# Designing a minibinder for a bacterial acyl-CoA thioesterase

This site on a bacterial acyl-CoA thioesterase mixes oily side chains with charged groups and exposed backbone. A binder has to cover the first without stripping water from the others and leaving them unpaired.

Target sequence: MGHNPVMLEHAIERRLLFHEADPAGIAQFHQLFAWMQEAEQSLFRSLGLPLKEYWASGGKRKLGWAKHHASLDFLRPILVDEKVKLRLRLRRMSERTMAFDVVIEGEGEVKARGKLRTVCIQGREDSFKSVPIPKIVREKIELLQKETRKKDK

Starting binder, 76 residues: GLTAEEIAQAYLDRVAPGISLSYTKDPAGRRERLTVEFKGFDPLESLRRLRERNPEAAEFFYEMLGERIAEFIRRN

Computed backbone of the complex, before any changes:
Amino acid sequence: MGHNPVMLEHAIERRLLFHEADPAGIAQFHQLFAWMQEAEQSLFRSLGLPLKEYWASGGKRKLGWAKHHASLDFLRPILVDEKVKLRLRLRRMSERTMAFDVVIEGEGEVKARGKLRTVCIQGREDSFKSVPIPKIVREKIELLQKETRKKDK
Amino acid sequence: GLTAEEIAQAYLDRVAPGISLSYTKDPAGRRERLTVEFKGFDPLESLRRLRERNPEAAEFFYEMLGERIAEFIRRN
């Protein structure tokens, strides 16, 4: 599978809730990682994939997505009641993995930047192996990338 | 001697392998950057496992890291 130069972008919006902040009113660091997970699930939902990353099957192995790398650079505080937008931008789709750039913006500033890598997996709850991204998923992503390219200024 | 960050990371390596934090300067050398990274593990699952297996370490890590992130942001 060759390099895919066309970028897919997906975003969610979140408002920082009081219980998600530390005593100083700043977002707890793990909350930003939770928002990454929400954005990833939102992307897969928009592709028509199950909300759960695994399927029950009558004898077939479950198919899903696992994060094998995530990172965030913390640049500016996110304050209680602040709205932010978390964007995932597909940098690369290989045979088995997708790599995203992550940007969290709010109040006209970048609050955090990072990376997310997810791998297609198949197996049972106690044993999973990486597998090629299913053709139907790859085709849906490629279609969305083509639509984004047409719209791009 | 080891810095507080190096001591914290050594502790994390023992109790929560695959989680790291680092402080670096940007290429211009004017700003510091604090990075939290999860390798080979889902971040939320990694944090959940840490809390279940070693609640004292989890509490220490959350408080220490939260304070350092807040302090870093205020400085920069």
């Amino acid at each position: 599978m060759g390099h895919n130069p066309v970028m897919l972008e997906h975003a969610i919006e979140r408002r920082l809730l009081f219980h998600e902040a530390d005593p100083a009113g700043i977002a707890q660091f793990h909350q930003l990682f939770a928002w990454m997970q929400e954005a990833e699930q939102s992307l897969f939902r928009s592709l028509g994939l199950p909300l759960k990353e695994y399927w029950a099957s009558g004898g077939k192995r479950k198919l899903g997505w696992a994060k094998h790398h995530a990172s965030l650079d913390f640049l500016r505080p996110i304050l209680v009641d602040e709205k932010v937008k978390l964007r995932l931008r597909l940098r690369r789709m290989s045979e088995r993995t997708m790599a995203f750039d992550v940007v969290i913006e709010g109040e006209g500033e970048v609050k955090a930047r990072g990376k997310l890598r997810t791998v297609c997996i198949q197996g049972r709850e106690d044993s999973f192996k990486s597998v090629p991204i299913p053709k139907i998923v790859r085709e849906k992503i490629e279609l969305l990338q083509k639509e984004t390219r047409k719209k791009d200024k | 001697g080891l810095t507080a960050e190096e001591i914290a990371q050594a502790y994390l390596d023992r109790v929560a392998p695959g989680i790291s934090l680092s402080y670096t300067k940007d290429p211009a050398g004017r700003r510091e950057r604090l990075t939290v990274e999860f390798k080979g593990f889902d971040p939320l699952e990694s944090l959940r496992r840490l809390r279940e297996r070693n609640p004292e370490a989890a509490e220490f890590f959350y408080e220490m890291l939260g304070e350092r992130i807040a302090e870093f942001i205020r400085r920069n």

All structures and binding effects here are computed predictions, not laboratory measurements. Each trial mutates the current lead, the best design so far, and its mutations are carried forward only where stated. Residues belong to the binder unless marked as the target's.

## The third helix and second strand

Trial 1. What does Ile73Met do in the third helix? The starting binder has no reliable placement, so Ile73 has no assignable partners.

Prediction: The swap is expected to be neutral, and the placement stays uncertain.

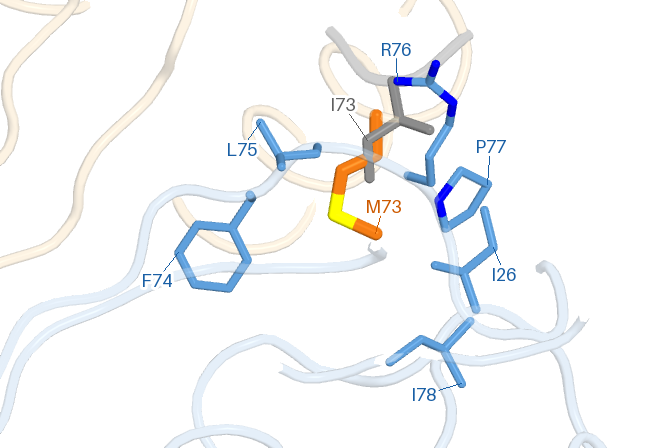
Ile73Met, with the old side chain gray, the new one orange, and target residues including Phe74 and Arg76 blue. Here and below, any dashes link polar atoms that lie close in one sampled model; the description keeps to bonds found in a majority of the models.

Trial 2. How does Glu37Asn fare in the second strand? Glu37 likewise has no defined contacts.

Prediction: The modelled interface deteriorates. With neither design clearly docked, contacts cannot explain why.

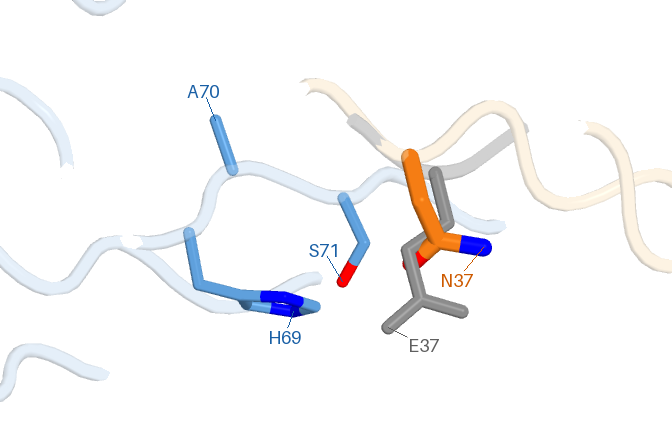
Glu37Asn beside target His69, Ala70 and Ser71.

Trial 3. What follows from Ala70Arg, at a third-helix position whose partners are unknown?

Prediction: Predicted affinity rises, and this becomes the current lead. Arg70 forms a salt bridge with target Asp22 and rests against target Ala24, plausibly helping an unsettled binder find its place.

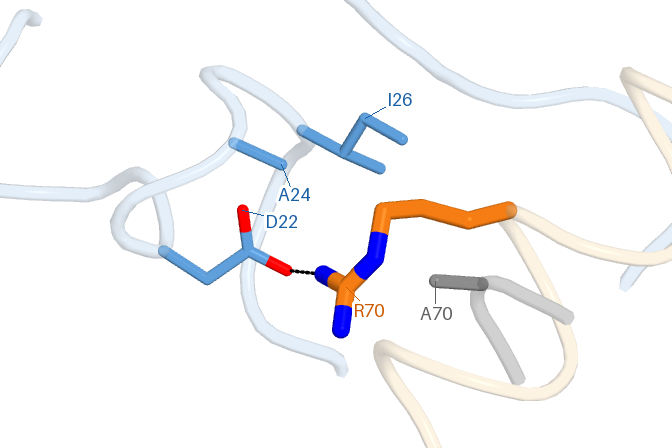
Ala70Arg with target Asp22, Ala24 and Ile26.

Trial 4. What about Phe38Tyr/Lys39Asn in the second strand? Phe38 touches target Phe33 and pairs its backbone with target Ala70, while Lys39 grazes target His68 and His69.

Prediction: The pair is predicted to be deleterious, and docking becomes uncertain. The added hydroxyl may suit an oily contact poorly, but either mutation could be responsible.

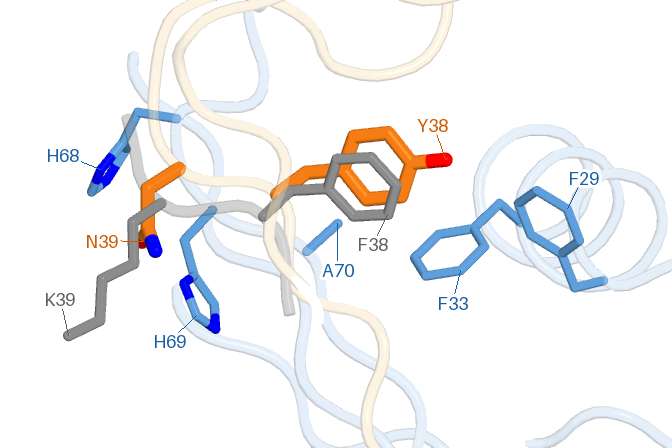
Phe38Tyr/Lys39Asn near target Phe33, His68, His69 and Ala70.

Trial 5. Does Arg31Glu matter? On the second strand, Arg31 lies near target Arg76, another positive charge.

Prediction: Modelled affinity hardly moves. Glu31 finds no lasting partner, and third-helix contacts are both gained and lost, so removing the repulsion seems insufficient alone.

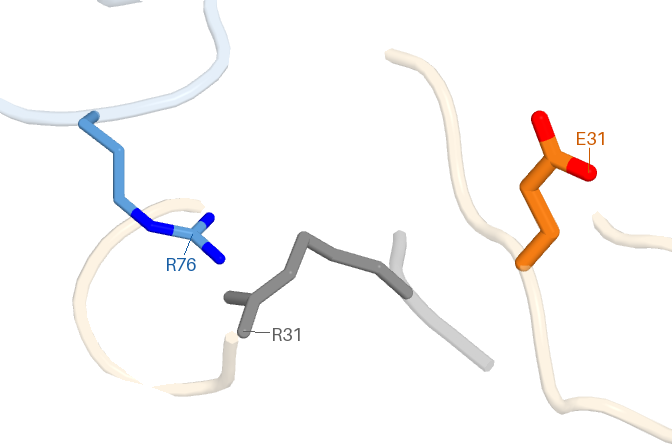
Arg31Glu beside target Arg76.

Trial 6. What happens with Leu34Glu? This strand residue shares a backbone hydrogen bond with target Phe74.

Prediction: Predicted affinity falls sharply, and no dependable binding arrangement remains. Glutamate has the same backbone groups, so its charge may instead disturb the packing that positions the strand.

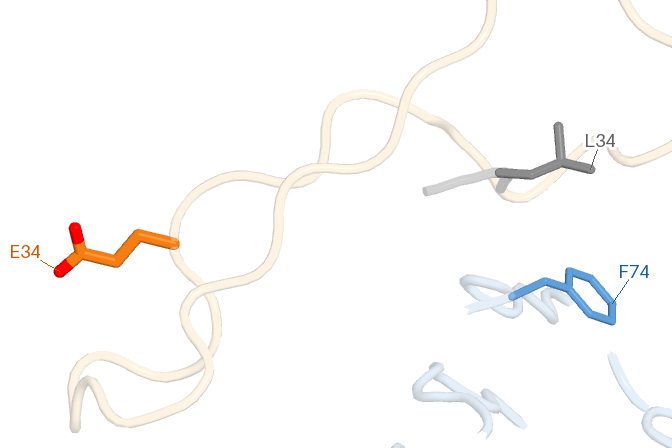
Leu34Glu laid onto the earlier design's pose, near target Phe74.

Trial 7. How does Arg31Glu/Arg33Ala/Gly66Asn/Phe72Val compare? Arg31 sits near target Arg76, and Arg33 bridges to target Asp73 and touches target Leu75. In the third helix, Gly66 grazes target Asp22 and Phe72 meets target Leu75.

Prediction: The modelled interface improves, and all four are kept. Glu31 now forms a salt bridge with target Arg76, while Asn66 contacts target Gln28 and hydrogen-bonds to the backbone of target Phe29. Ala33 and Val72 make little contact, but Ile69 gains target Phe29 and Phe74. Smaller side chains may let the helix settle, though no single mutation can be credited.

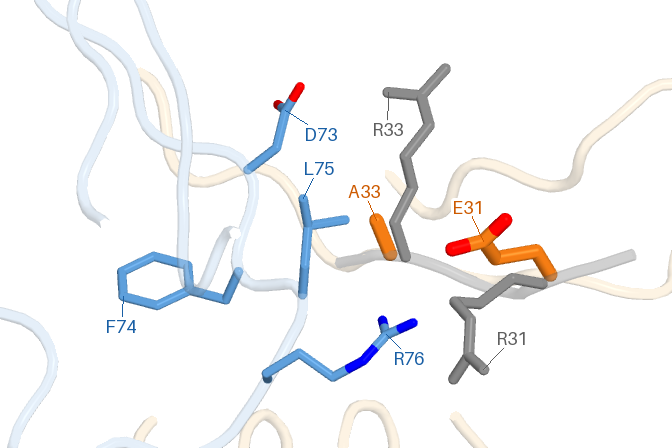
Arg31Glu/Arg33Ala with target Asp73, Phe74, Leu75 and Arg76.

## Around the target's helical face

Trial 8. What does Leu44Tyr/Leu65Met change? Leu44, in the second helix, lies against target Ala34 and Gln37, and Leu65, in the third, against target Phe29.

Prediction: Computed affinity falls. Met65 retains its partner, but Tyr44 loses target Ala34, and Asn76 stops packing against target Arg76. The ring may fit poorly, although its effect is not isolated.

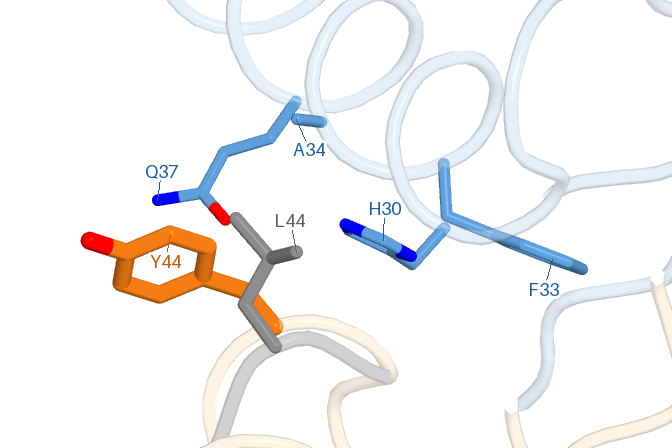
Leu44Tyr among target His30, Phe33, Ala34 and Gln37.

Trial 9. What is the effect of Asp42Ala? This loop aspartate leans on target Lys67 and forms a salt bridge with it.

Prediction: The mutation is predicted to be deleterious. Ala42 makes a backbone hydrogen bond with target Lys67, but the bridge disappears, and Pro43 and Leu44 lose packing. Alanine may be too small to hold this loop in position.

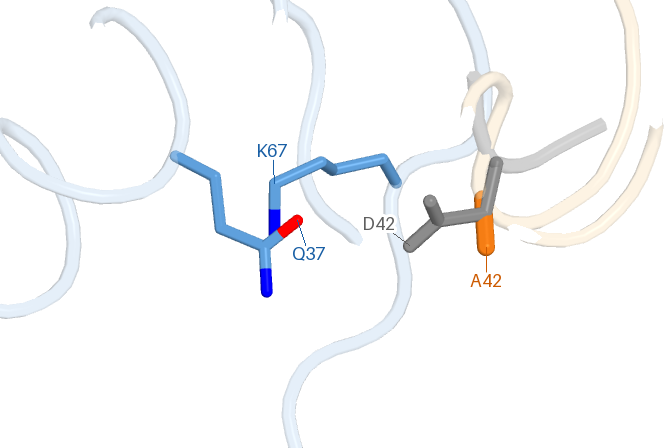
Asp42Ala near target Gln37 and Lys67.

Trial 10. How does Ile69Thr fare? From the third helix, Ile69 spans target Phe29 and Phe74.

Prediction: The modelled interface deteriorates. Thr69 reaches only target Phe74, and Leu47 and Ile73 also lose contacts. A smaller, more polar side chain probably fills the space between the rings less well.

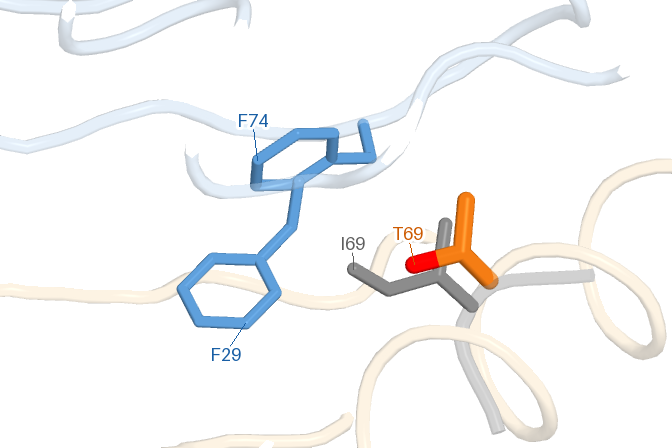
Ile69Thr with target Phe29 and Phe74.

Trial 11. What comes of Glu37Ile/Phe38Ala/Phe41Leu/Leu44Asn? Glu37 hydrogen-bonds to target His69, Phe38 meets target Phe33, the loop residue Phe41 skims target Lys67 and His68, and Leu44 touches target Ala34 and Gln37.

Prediction: Predicted affinity falls steeply, leaving no trustworthy placement. Removing a hydrogen bond and hydrophobic bulk together is a likely cause, but the individual costs are unknown.

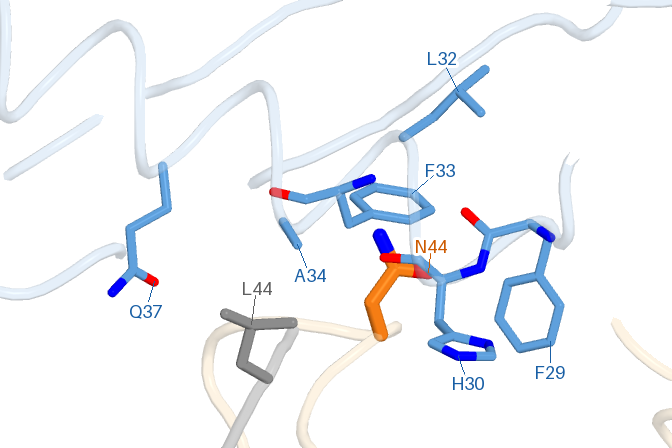
Leu44Asn laid onto the earlier design's pose, near target Phe33, Ala34 and Gln37.

## The target's loops and strand edge

Trial 12. What do the charge reversals Asp42Lys/Arg70Asp do? Asp42 pairs with target Lys67, while Arg70 pairs with target Asp22 and touches target Ile26.

Prediction: Together they are predicted to be neutral. Both salt bridges vanish, and Asp70 faces a like charge at target Asp22. Lys42 bonds to the backbone of target Lys67 and, with Phe41, reaches target Phe128. This new packing may offset the losses.

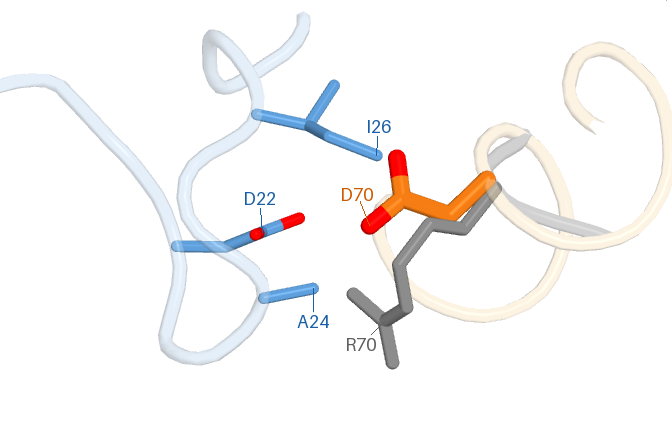
Arg70Asp beside target Asp22, Ala24 and Ile26.

Trial 13. What about Val36Ile/Ile73Gly? The strand residue Val36 contacts target Phe33 and Phe74 and pairs its backbone with target Leu72. Ile73 lies along target Phe74 through Pro77.

Prediction: Modelled affinity rises, and both join the current lead. Ile36 keeps the valine's contacts and adds target Phe29, whereas Gly73 only brushes the target loop. Fuller packing against the rings may help, as may reduced bulk at position 73.

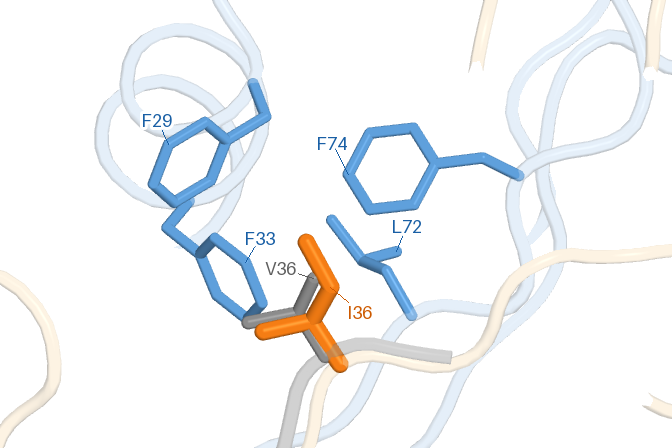
Val36Ile among target Phe29, Phe33, Leu72 and Phe74.

Trial 14. How does Tyr11Leu/Glu31Arg/Arg70Ala/Gly73Ala compare? Tyr11, in the first helix, has no regular target partner, and Gly73 scarcely meets the target loop. Glu31 bridges to target Arg76 and Arg113, and Arg70 to target Asp22.

Prediction: The combination is expected to be deleterious. Ala73 gains packing against target Arg76 and Pro77, but Arg31 faces a like charge and Ala70 only grazes target Ile26. Leu11 stays out of contact. The lost salt bridges are a plausible, unproven cause.

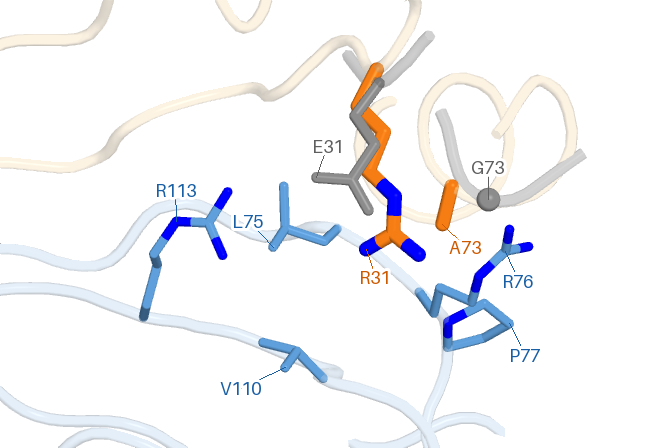
Glu31Arg/Gly73Ala with target Leu75, Arg76, Pro77 and Arg113.

## Around the binder's helices and sheet

Trial 15. What does Tyr62Ser do? This third-helix tyrosine rests on target Phe29 and His30.

Prediction: The modelled interface improves, so the serine is kept. Ser62 makes only glancing contact, but Asn66 gains a hydrogen bond to target Asp22 and packing against target Ile26. Removing the ring may let the helix sit more favorably.

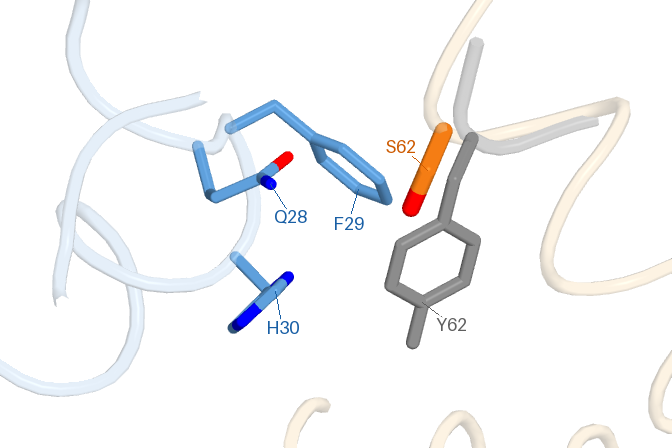
Tyr62Ser near target Gln28, Phe29 and His30.

Trial 16. What follows from Phe41Glu? The loop phenylalanine lightly touches target Lys67, His68 and His69.

Prediction: The mutation is predicted to be beneficial and is carried forward. Glu41 makes a backbone-to-backbone hydrogen bond with target His68, while Asn66 loses target Ile26. An acid may suit these polar surroundings better than a loosely packed ring, although no salt bridge appears.

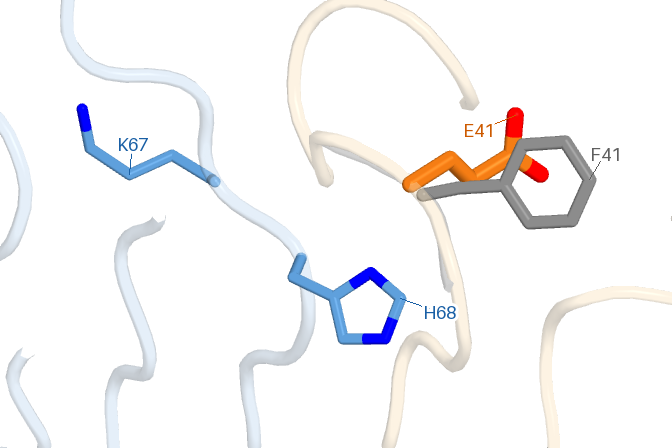
Phe41Glu beside target Lys67 and His68.

Trial 17. Does Thr24Ser matter? Thr24, in the first strand, has no persistent target contact.

Prediction: Computed affinity is essentially unchanged, probably because Ser24 also stays clear of the target.

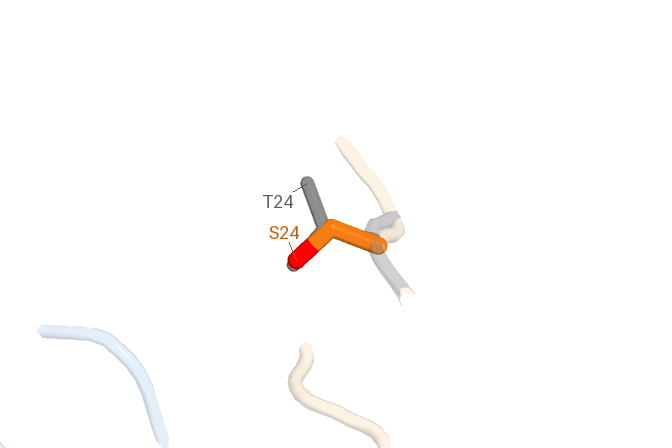
Thr24Ser, with no target residue close enough to be drawn.

## What this target wants

The best design comes from trial 16, with a modelled interface far better than the starting one. It carries Arg31Glu/Arg33Ala/Val36Ile/Phe41Glu/Tyr62Ser/Gly66Asn/Ala70Arg/Phe72Val/Ile73Gly.

Final sequence: GLTAEEIAQAYLDRVAPGISLSYTKDPAGREEALTIEFKGEDPLESLRRLRERNPEAAEFFSEMLNERIREVGRRN

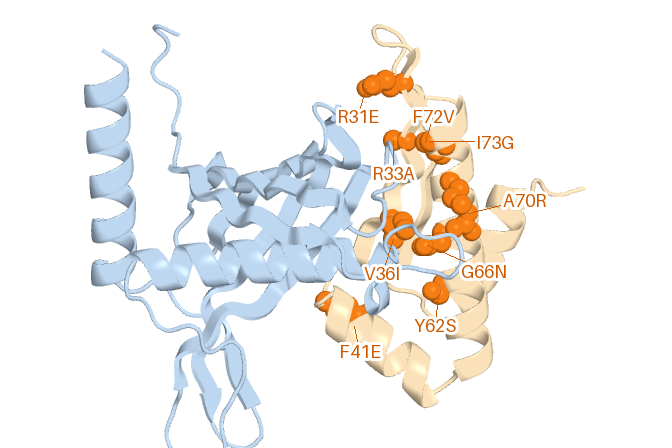
The final complex, with the target pale blue, the binder pale orange, and side chains that differ from the start as orange spheres.

The predictions favor a binder strand whose backbone, at Leu34, Ile36 and Phe38, pairs with target Phe74, Leu72 and Ala70. Hydrophobic side chains at positions 36, 38, 44 and 69 cover the patch formed by target Phe29, Phe33 and Phe74, supported by Pro43, Leu47 and Leu65.

Around that core, they favor polar partners: Glu31 for target Arg76, Glu37 for target His69, Glu41 and Asp42 along target Lys67 and His68, and Asn66 and Arg70 for target Asp22. Small residues suit position 62 and, alongside other mutations, positions 33, 72 and 73.

The predictions discourage glutamate at 34, alanine at 42 and threonine at 69, and every combination that replaces Phe38 or Leu44 fares worse. Charge pairing depends on context, so it is best judged together with the packing around it.